The target was a DNA-binding protein from Pseudomonadota, possibly a single domain of it.

Target sequence: MMQTVSIPPNLAEISKGRDHIQTAEVARITNHKPQTVRKSYCMTGAYFGIRPLKLGNRLLWPVADIAKLLNGGVAQ

Starting nanobody sequence: QVQLQESGGGLVQAGGSLRLSCAVSGISASSAYMYWYRQAPGKQRELVAIIGRSGSTDYADSAKGRFTISRDNTKNTVYLQMDNLKPEDTAVYYCNAYWNLRDYWGQGTQVTVSS

Modelled complex:
């Protein structure tokens, strides 16, 4: 039996059924400013261990990864 | 477990078309984020196309308007239709599944576009 990553209600509302979200939306759902997410990305290539996809000049953050972050902070 | 097998590569003249296939086993392709990447000799691997779990798609600027990613859930297969091919599209194309927070990769299929 394989478990899927559940999408928390707040993330479901922000993502609106999309599979990827923007840096500002990641900042919003994690209660940080966008510059915090950008700084982490610039310094480490990641934000809380989540690596975004680079599609040309855009950073796309997988909703599944954000969901794991939000759920995994409880499951630690 | 999860396996990806690309096919459909080959040699084609500039302006021609190819359709790549990625056969997925071990999971439903619709439960994963599915991607096509490519890597030309001496260059970094680059993301070319995305199809998400919802069926939403996105493309790199270099592919937009010429390439189409799609999924056939009954065949558990992801496709990349490549039209109006150019010599700069020459690369090894890789199928990638992101599922359960892990990446799974195929072995790649060579696409060569001659002028």
């Amino acid at each position: 039996m394989m478990q899927t990553v559940s999408i928390p209600p707040n993330l479901a509302e922000i993502s609106k059924g999309r599979d990827h979200i923007q840096t500002a939306e990641v900042a919003r759902i994690t209660n940080h400013k966008p510059q915090t997410v950008r700084k982490s990305y610039c310094m480490t290539g990641a934000y809380f261990g989540i690596r975004p996809l680079k599609l040309g000049n855009r950073l796309l953050w997988p909703v599944a990864d954000i969901a794991k972050l939000l759920n995994g902070g409880v499951a630690q | 477990q999860v396996q990806l097998q690309e096919s459909g590569g080959g040699l084609v003249q500039a302006g021609g078309s190819l359709r790549l296939s990625c056969a997925v086993s071990g999971i439903s392709a619709s439960s994963a984020y599915m991607y096509w990447y490519r890597q030309a000799p001496g260059k970094q691997r680059e993301l070319v196309a995305i199809i998400g779990r919802s069926g939403s798609t996105d493309y790199a600027d270099s592919a937009k308007g010429r390439f189409t990613i799609s999924r056939d859930n009954t065949k558990n297969t992801v496709y990349l239709q490549m039209d109006n091919l150019k010599p700069e599209d020459t690369a090894v194309y890789y199928c990638n599944a992101y599922w359960n927070l892990r990446d799974y990769w195929g072995q790649g299929t060579q696409v060569t576009v001659s002028s």

All structures and binding outcomes described here were computational predictions, and none was measured.

The first step, R53G in the binder's CDR2 (numbered sequentially along the chain), was predicted to be advantageous. Arg53 had formed a backbone hydrogen bond with target Asp19, whereas glycine only grazed that residue. The contacts did not explain why this should help. The Gly53 design became the baseline, the best design so far and the one on which new swaps were made and judged.

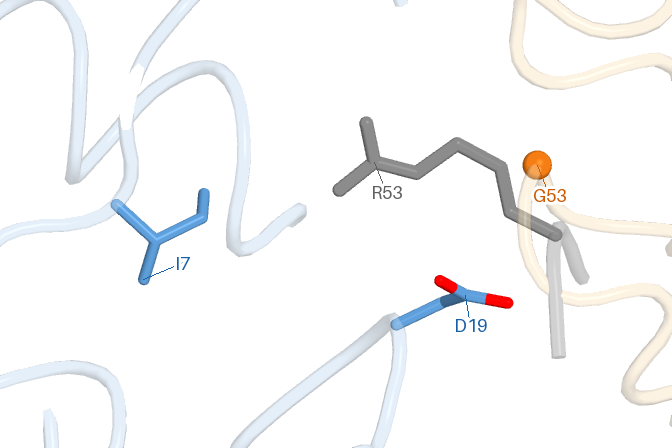
R53G is shown near target Ile7 and Asp19, with the old side chain in gray, the new one in orange and target residues in blue. Throughout, dashed lines are the polar contacts of just the one model drawn; the text goes by what most predictions agree on, which may be fewer bonds.

Y98T, in CDR3, brought a large predicted loss. Binder Tyr98 had rested against target Pro62 and Asp65 and hydrogen-bonded to the latter. With threonine there, the nanobody could not be placed reliably on the target. Threonine also has a hydroxyl, but probably lacked the reach and broad surface of the aromatic ring. Tyr98 stayed.

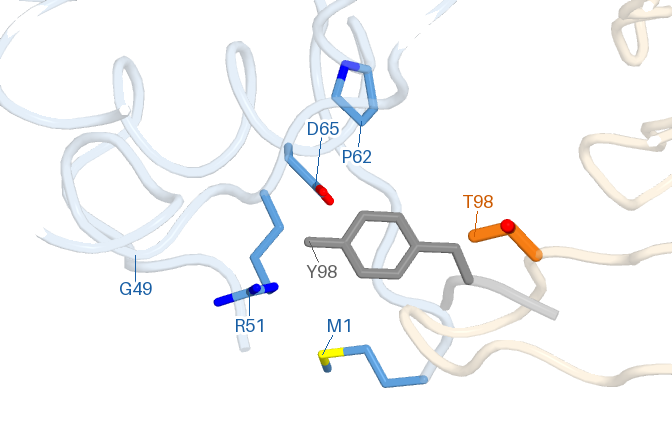
Y98T is shown with target Met1, Gly49, Arg51, Pro62 and Asp65.

With G52K+L101F, the modelled interface deteriorated sharply. In the baseline, Gly52 in CDR2 had lightly brushed target Asp19, and Leu101 in CDR3 had leaned on target Asp65. The variant gave no dependable binding arrangement. Both swaps added bulk that might have been hard to fit, but their effects could not be separated, and neither was kept.

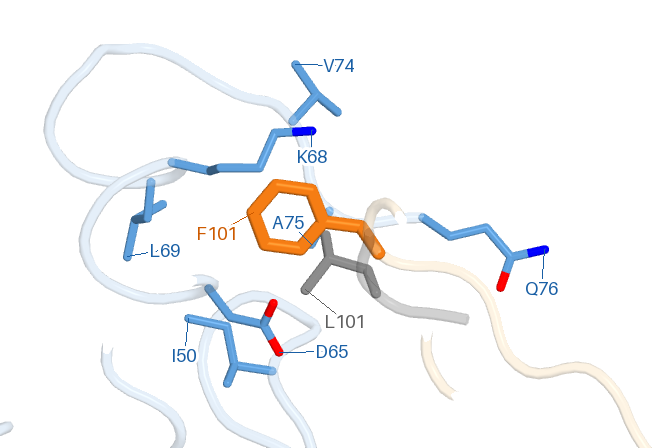
L101F is shown among target Ile50, Asp65, Lys68, Leu69 and the C-terminal residues.

The CDR2 swap S54H was predicted to be tolerated, with no clear change. Like serine, histidine hydrogen-bonded to target Asp19 through both backbone and side chain, and it also lay against that residue. The extra contact brought no evident benefit, so the baseline retained Ser54.

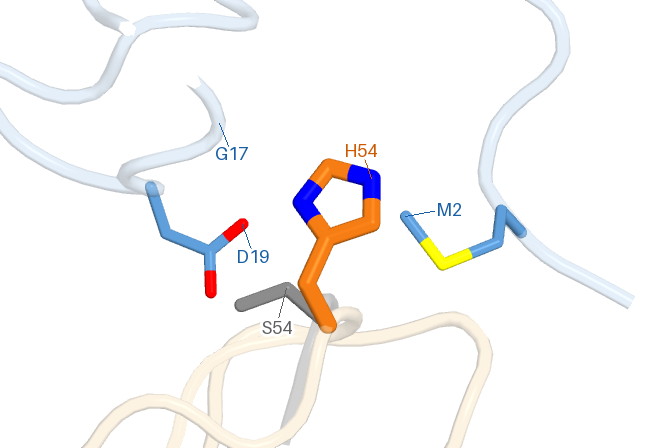
S54H is shown beside target Met2, Gly17 and Asp19.

G52E produced a large predicted gain. Where glycine had offered almost no contact, binder Glu52 fitted against target Arg18 and Asp19 and hydrogen-bonded to the backbone of Asp19 and His20, as well as to the His20 side chain. Elsewhere, binder Leu101 gained contact with target Val5 and Ala64, while binder Tyr33 and Ser54 lost their hydrogen bonds to Asp19.

A carboxylate can accept several hydrogen bonds at once, including from backbone NH groups. That anchoring plausibly outweighed both the lost bonds and the cost of bringing a negative charge close to target Asp19. Glu52 entered the baseline.

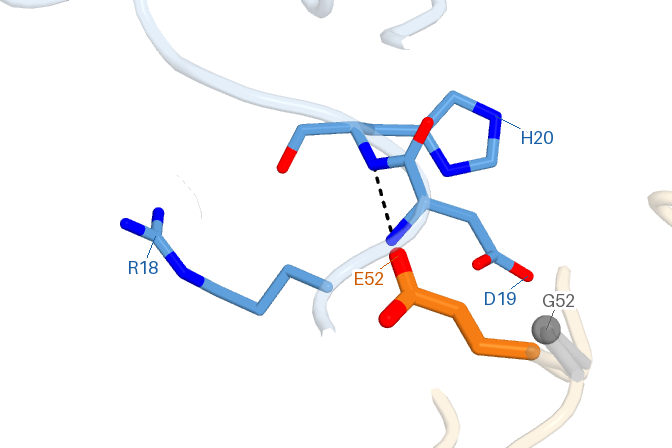
G52E is shown with target Arg18, Asp19 and His20, with the old binder laid onto the new pose.

D58E, further along CDR2, was predicted to be damaging. Binder Asp58 had combined a salt bridge to target Arg58 with close contact to target Leu55. Glutamate preserved only the salt bridge. The hydrogen bond from binder Glu52 to the target His20 backbone also disappeared, as did the one between the binder Tyr59 backbone and target Arg58. The extra methylene seemed to disturb the surrounding fit even though the charge was unchanged, and Asp58 was retained.

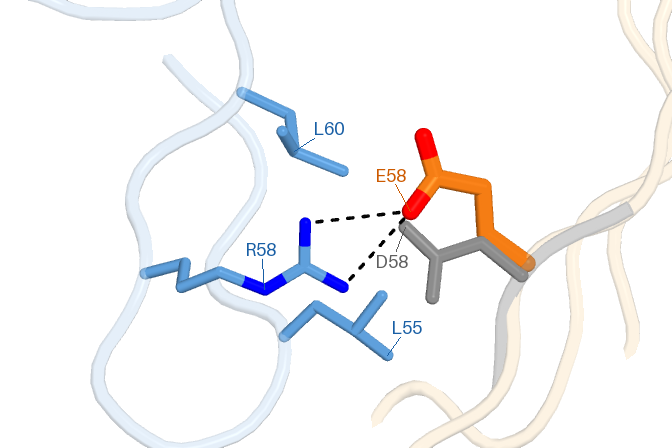
D58E is shown next to target Leu55, Arg58 and Leu60.

A large predicted loss followed Y33Q+W99Y. Tyr33 in CDR1 had lain across target Asp19, His20, Pro62 and Ala64 and hydrogen-bonded to the Ala64 backbone, while Trp99 in CDR3 had only skimmed target Met1 and Met2. No trustworthy complex emerged for the variant. The broader contacts of Tyr33 made its removal the likelier cause, but this step isolated neither swap. Both were discarded.

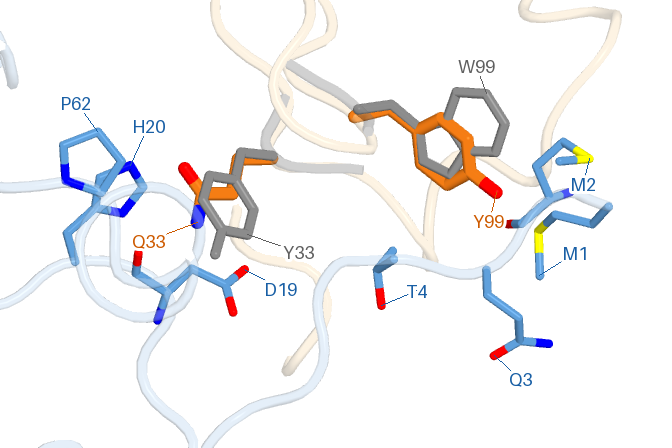
Y33Q+W99Y is laid onto the earlier design's pose, with target Met1 through Thr4, Asp19, His20 and Pro62.

D58W+L101E was predicted to be severely damaging. Binder Asp58 had engaged target Leu55 and Arg58, and binder Leu101 had nestled against target Val5, Ala64 and Lys68; the variant's placement was too uncertain to assign new contacts. Tryptophan could not supply the salt bridge, and glutamate put a charge where a hydrophobic side chain had fitted. Either could have been responsible, and the baseline stood.

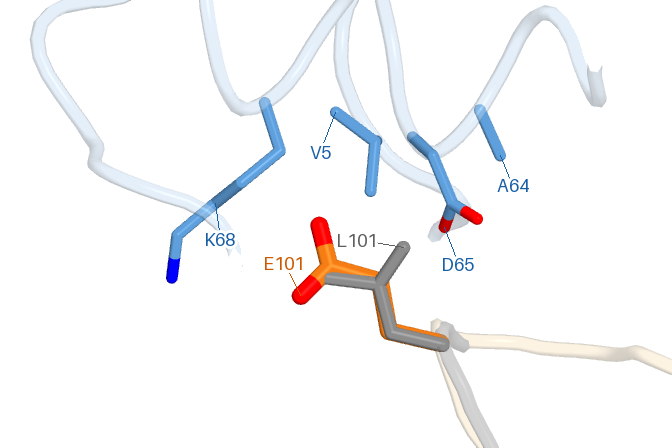
L101E is laid onto the earlier design's pose, with target Val5, Ala64, Asp65 and Lys68.

S31A, in CDR1, left the modelled interface essentially unchanged. Binder Ser31 had sat against target Met1, while alanine made only glancing contact with Met1 and Met2. The serine hydroxyl appeared dispensable at the target's N-terminus, but the swap was not adopted at this step.

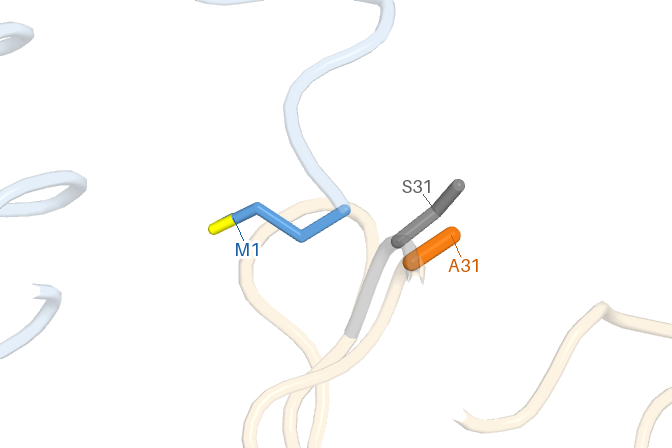
S31A is shown beside target Met1.

With S31A+G53R, the modelled interface improved. Binder Ala31 traded serine's contact with target Met1 for faint contacts along Met1, Met2 and Gln3. Binder Gly53 had by now acquired a backbone hydrogen bond to target Asp19, and arginine kept it while adding close packing and a salt bridge to the same residue.

Since S31A alone had been neutral, the gain probably came from arginine. Removing it had helped in the starting design, where it made no salt bridge, so its value appeared to depend on context. Next to Glu52, its positive charge may have eased the repulsion between that glutamate and target Asp19. Both swaps joined the baseline.

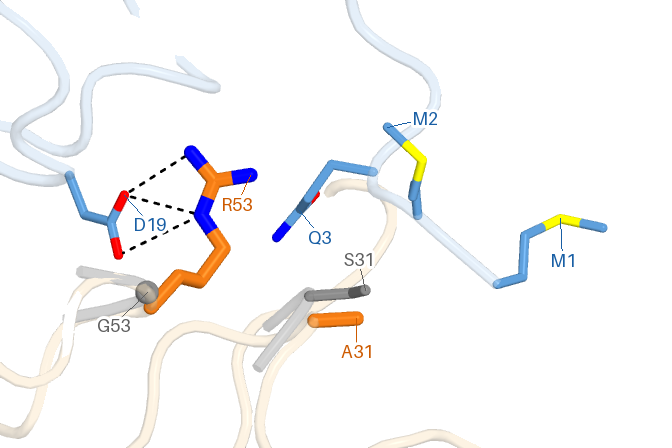
S31A+G53R is shown with target Met1, Met2, Gln3 and Asp19.

Y98N led to a predicted loss. Binder Tyr98 had both touched and hydrogen-bonded to target Asp65, but asparagine held no consistent contact with the target. Binder Asn100 gained a hydrogen bond to the target Thr4 backbone and binder Leu101 met Asp65, without making up the difference. As with threonine, a small polar side chain seemed unable to span the gap, and Tyr98 remained.

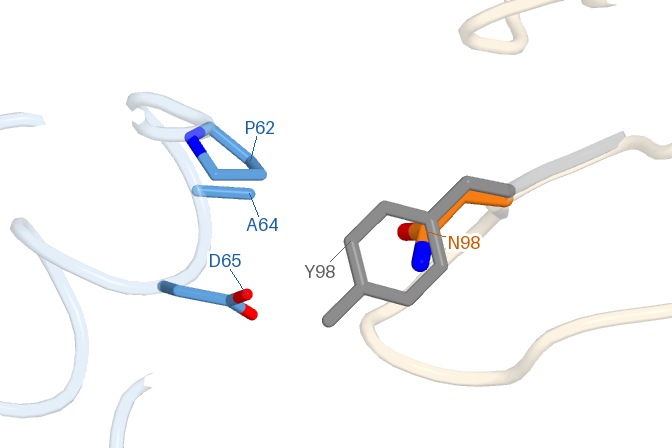
Y98N is shown near target Pro62, Ala64 and Asp65.

The next step, I50V in CDR2, was predicted to be neutral. Isoleucine and valine both sat at the fringe of target His20, Leu55 and Leu60, so trimming a carbon probably removed little of use. Binder Tyr33 picked up a contact with target Gln3, to no clear advantage. The baseline kept Ile50.

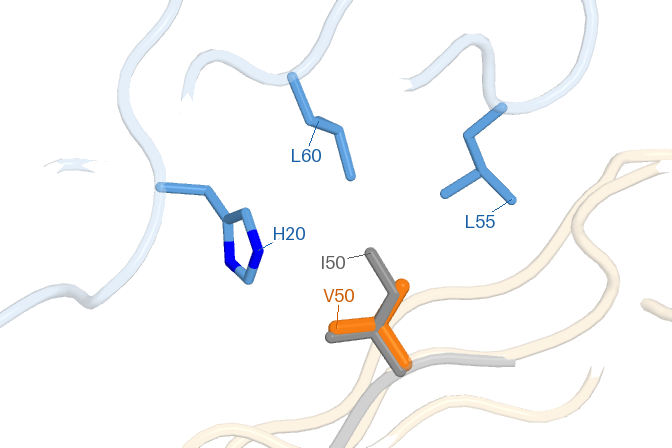
I50V is shown facing target His20, Leu55 and Leu60.

After N100G, in CDR3, the modelled interface held steady. The hydrogen bond from binder Asn100 to target Thr4 was lost, and glycine merely brushed target Gln3. That bond apparently contributed little, as can happen when polar groups are equally well satisfied by water. The swap was not carried forward.

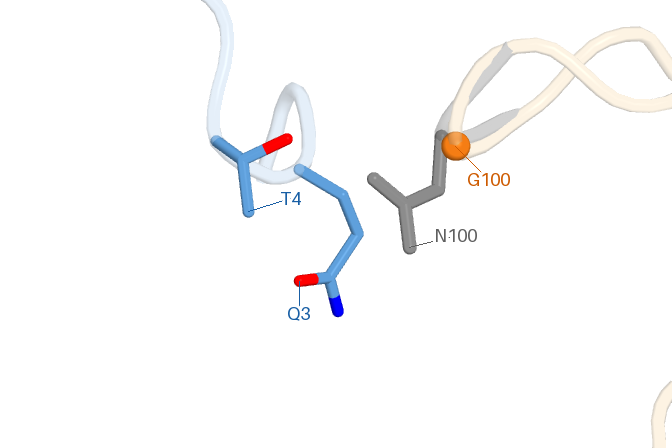
N100G is shown alongside target Gln3 and Thr4.

E52G+N100G made the modelled interface deteriorate greatly. The pair removed the binder side chains that had hydrogen-bonded to target Asp19, His20 and Thr4, and no reliable binding mode was found. Because N100G alone had been tolerated on this baseline, the loss pointed to Glu52. Earlier designs had found a pose with Gly52, but the direction agreed with the large predicted gain when glutamate arrived. Neither swap was kept.

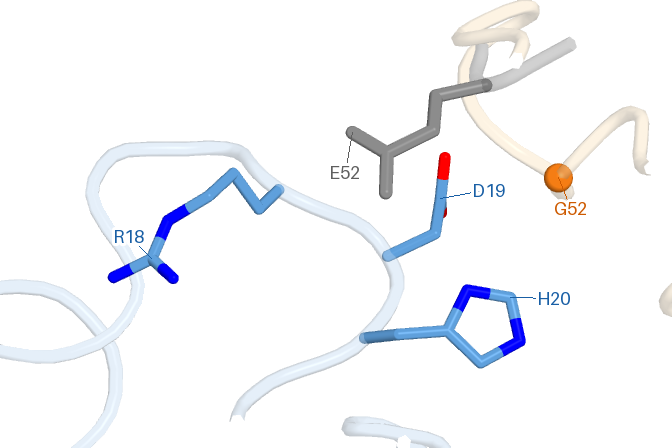
E52G is shown with target Arg18, Asp19 and His20.

A31R was predicted to be tolerated, with neither gain nor loss. Binder Ala31 had hardly engaged target Met1, Met2 and Gln3, and arginine was similarly loose beside the two methionines. Side chains of very different size and charge had now fared alike here, suggesting a peripheral position. Ala31 stayed in the baseline.

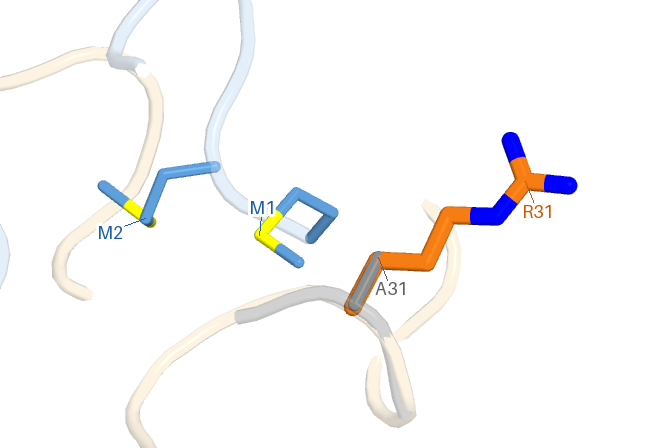
A31R is shown near target Met1 and Met2.

For E52Y, the predicted loss was large. Binder Glu52 had been hydrogen-bonded to the target's Asp19 and His20 segment, whereas the tyrosine variant could not be positioned with any certainty. A bulky ring with a single hydroxyl was probably a poor substitute for a carboxylate, suggesting that filling the space was not enough. Glu52 was retained.

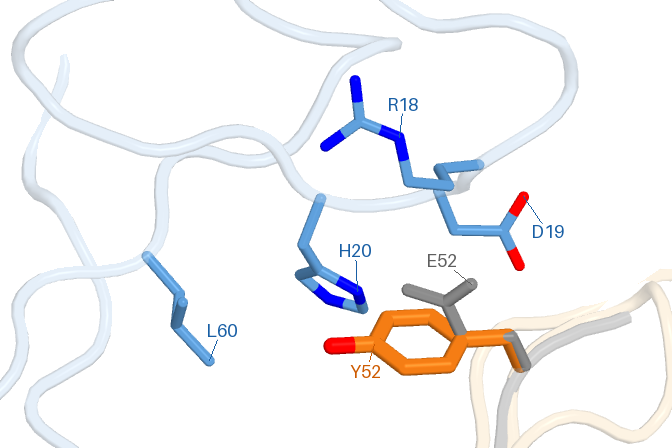
E52Y is laid onto the earlier design's pose, with target Arg18, Asp19, His20 and Leu60.

Y59V, in CDR2, made no appreciable difference to the prediction. Binder Tyr59 had hydrogen-bonded to target Arg58 through its backbone, while valine had only marginal contact with target Leu55 and Arg58. Neither the ring nor that bond appeared essential, though the baseline kept tyrosine.

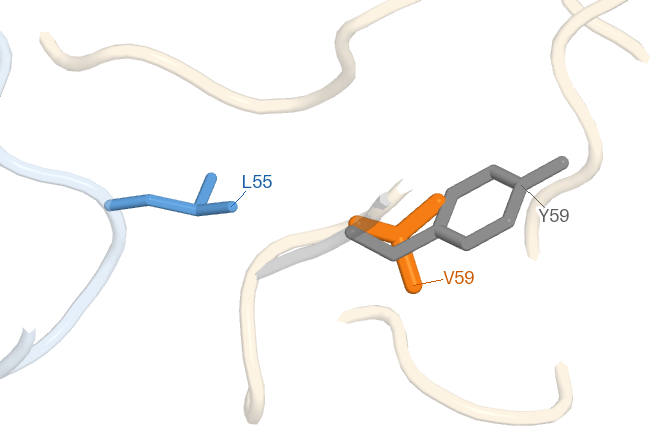
Y59V is shown next to target Leu55.

I50M+Y59W was predicted to be damaging. Binder Met50 pressed against target His20 and Leu60, which isoleucine had scarcely reached, and binder Trp59 preserved the backbone hydrogen bond to target Arg58. Binder Trp99 also gained contact with target Met2. These added contacts did not account for the loss, and neither swap had been tried alone. Both were dropped.

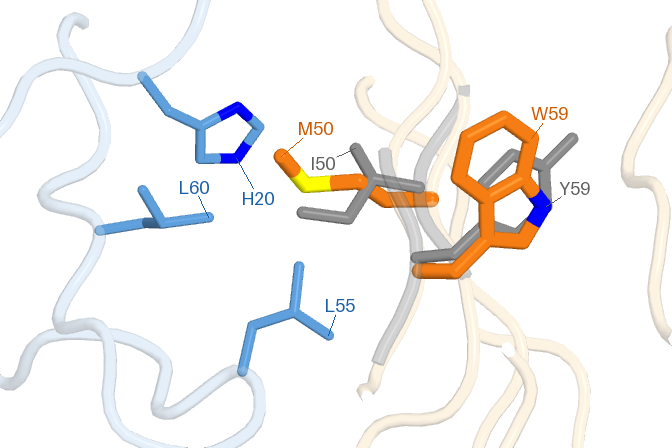
I50M+Y59W is shown with target His20, Leu55 and Leu60.

With Y33R, the modelled interface deteriorated severely. Binder Tyr33 had bridged two stretches of the target, Asp19 and His20 on one side and Pro62 and Ala64 on the other, with a hydrogen bond to the Ala64 backbone. The arginine variant yielded no credible complex. Despite the nearby acidic Asp19, a flexible cation apparently could not replace the flat ring, and Tyr33 stayed.

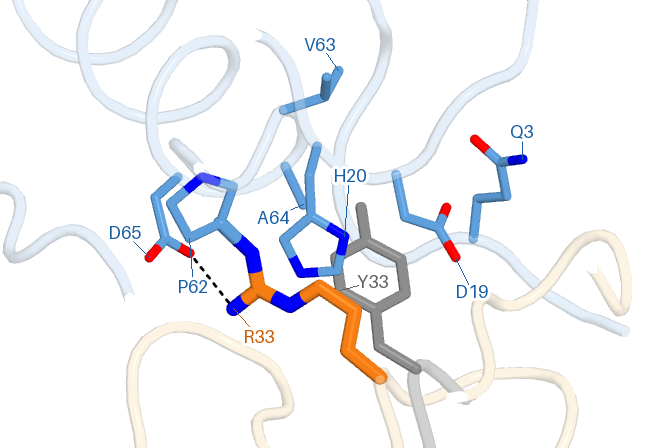
Y33R is laid onto the earlier design's pose, with target Gln3, Asp19, His20 and Pro62 through Asp65.

The best design overall was the baseline established by S31A+G53R. Because position 53 had returned to arginine, it differed from the starting nanobody only by S31A+G52E. Its interface was modelled with confidence and represented a large predicted gain over the start.

Final nanobody sequence: QVQLQESGGGLVQAGGSLRLSCAVSGISASAAYMYWYRQAPGKQRELVAIIERSGSTDYADSAKGRFTISRDNTKNTVYLQMDNLKPEDTAVYYCNAYWNLRDYWGQGTQVTVSS

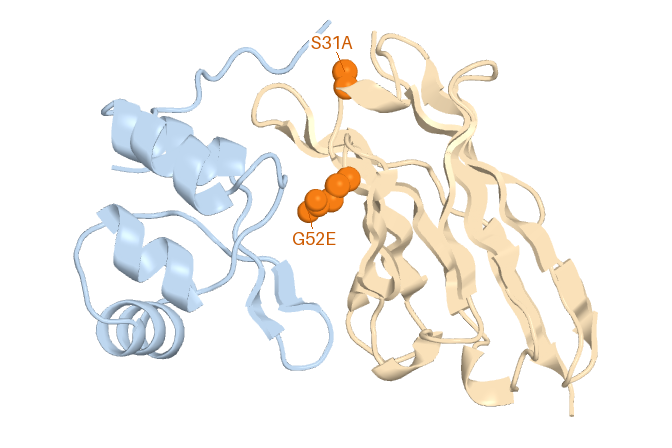
The whole final complex is shown with the target in pale blue, the binder in pale orange and the side chains that differ from the start as orange spheres.

The predictions favored a binder centered on target Asp19 and His20. On the binder, that meant glutamate at 52 to hydrogen-bond to their backbone and the histidine ring, arginine at 53 to pair with Asp19 once Glu52 was present, and tyrosine at 33 to reach across to target Pro62 and Ala64. Binder position 58 suited a short acid facing target Arg58 and Leu55, and position 98 suited a tyrosine reaching target Asp65. Binder Leu101 covered target Val5, Ala64 and Lys68, though it was never changed alone. Binder Tyr35 met target His20 and Leu53, and framework Leu47 met target Leu53 and Leu55, but neither was varied.

The modelled interface tolerated the single swaps tried at binder positions 31, 50, 54, 59 and 100 without benefiting from them. The predictions argued against glycine or tyrosine at 52, arginine at 33, a longer acid at 58 and small polar residues at 98. They also disfavored the combinations G52K+L101F, Y33Q+W99Y, D58W+L101E and I50M+Y59W, the last despite its extra contacts. On this target, they favored side chains of suitable length and hydrogen-bonding chemistry over added bulk.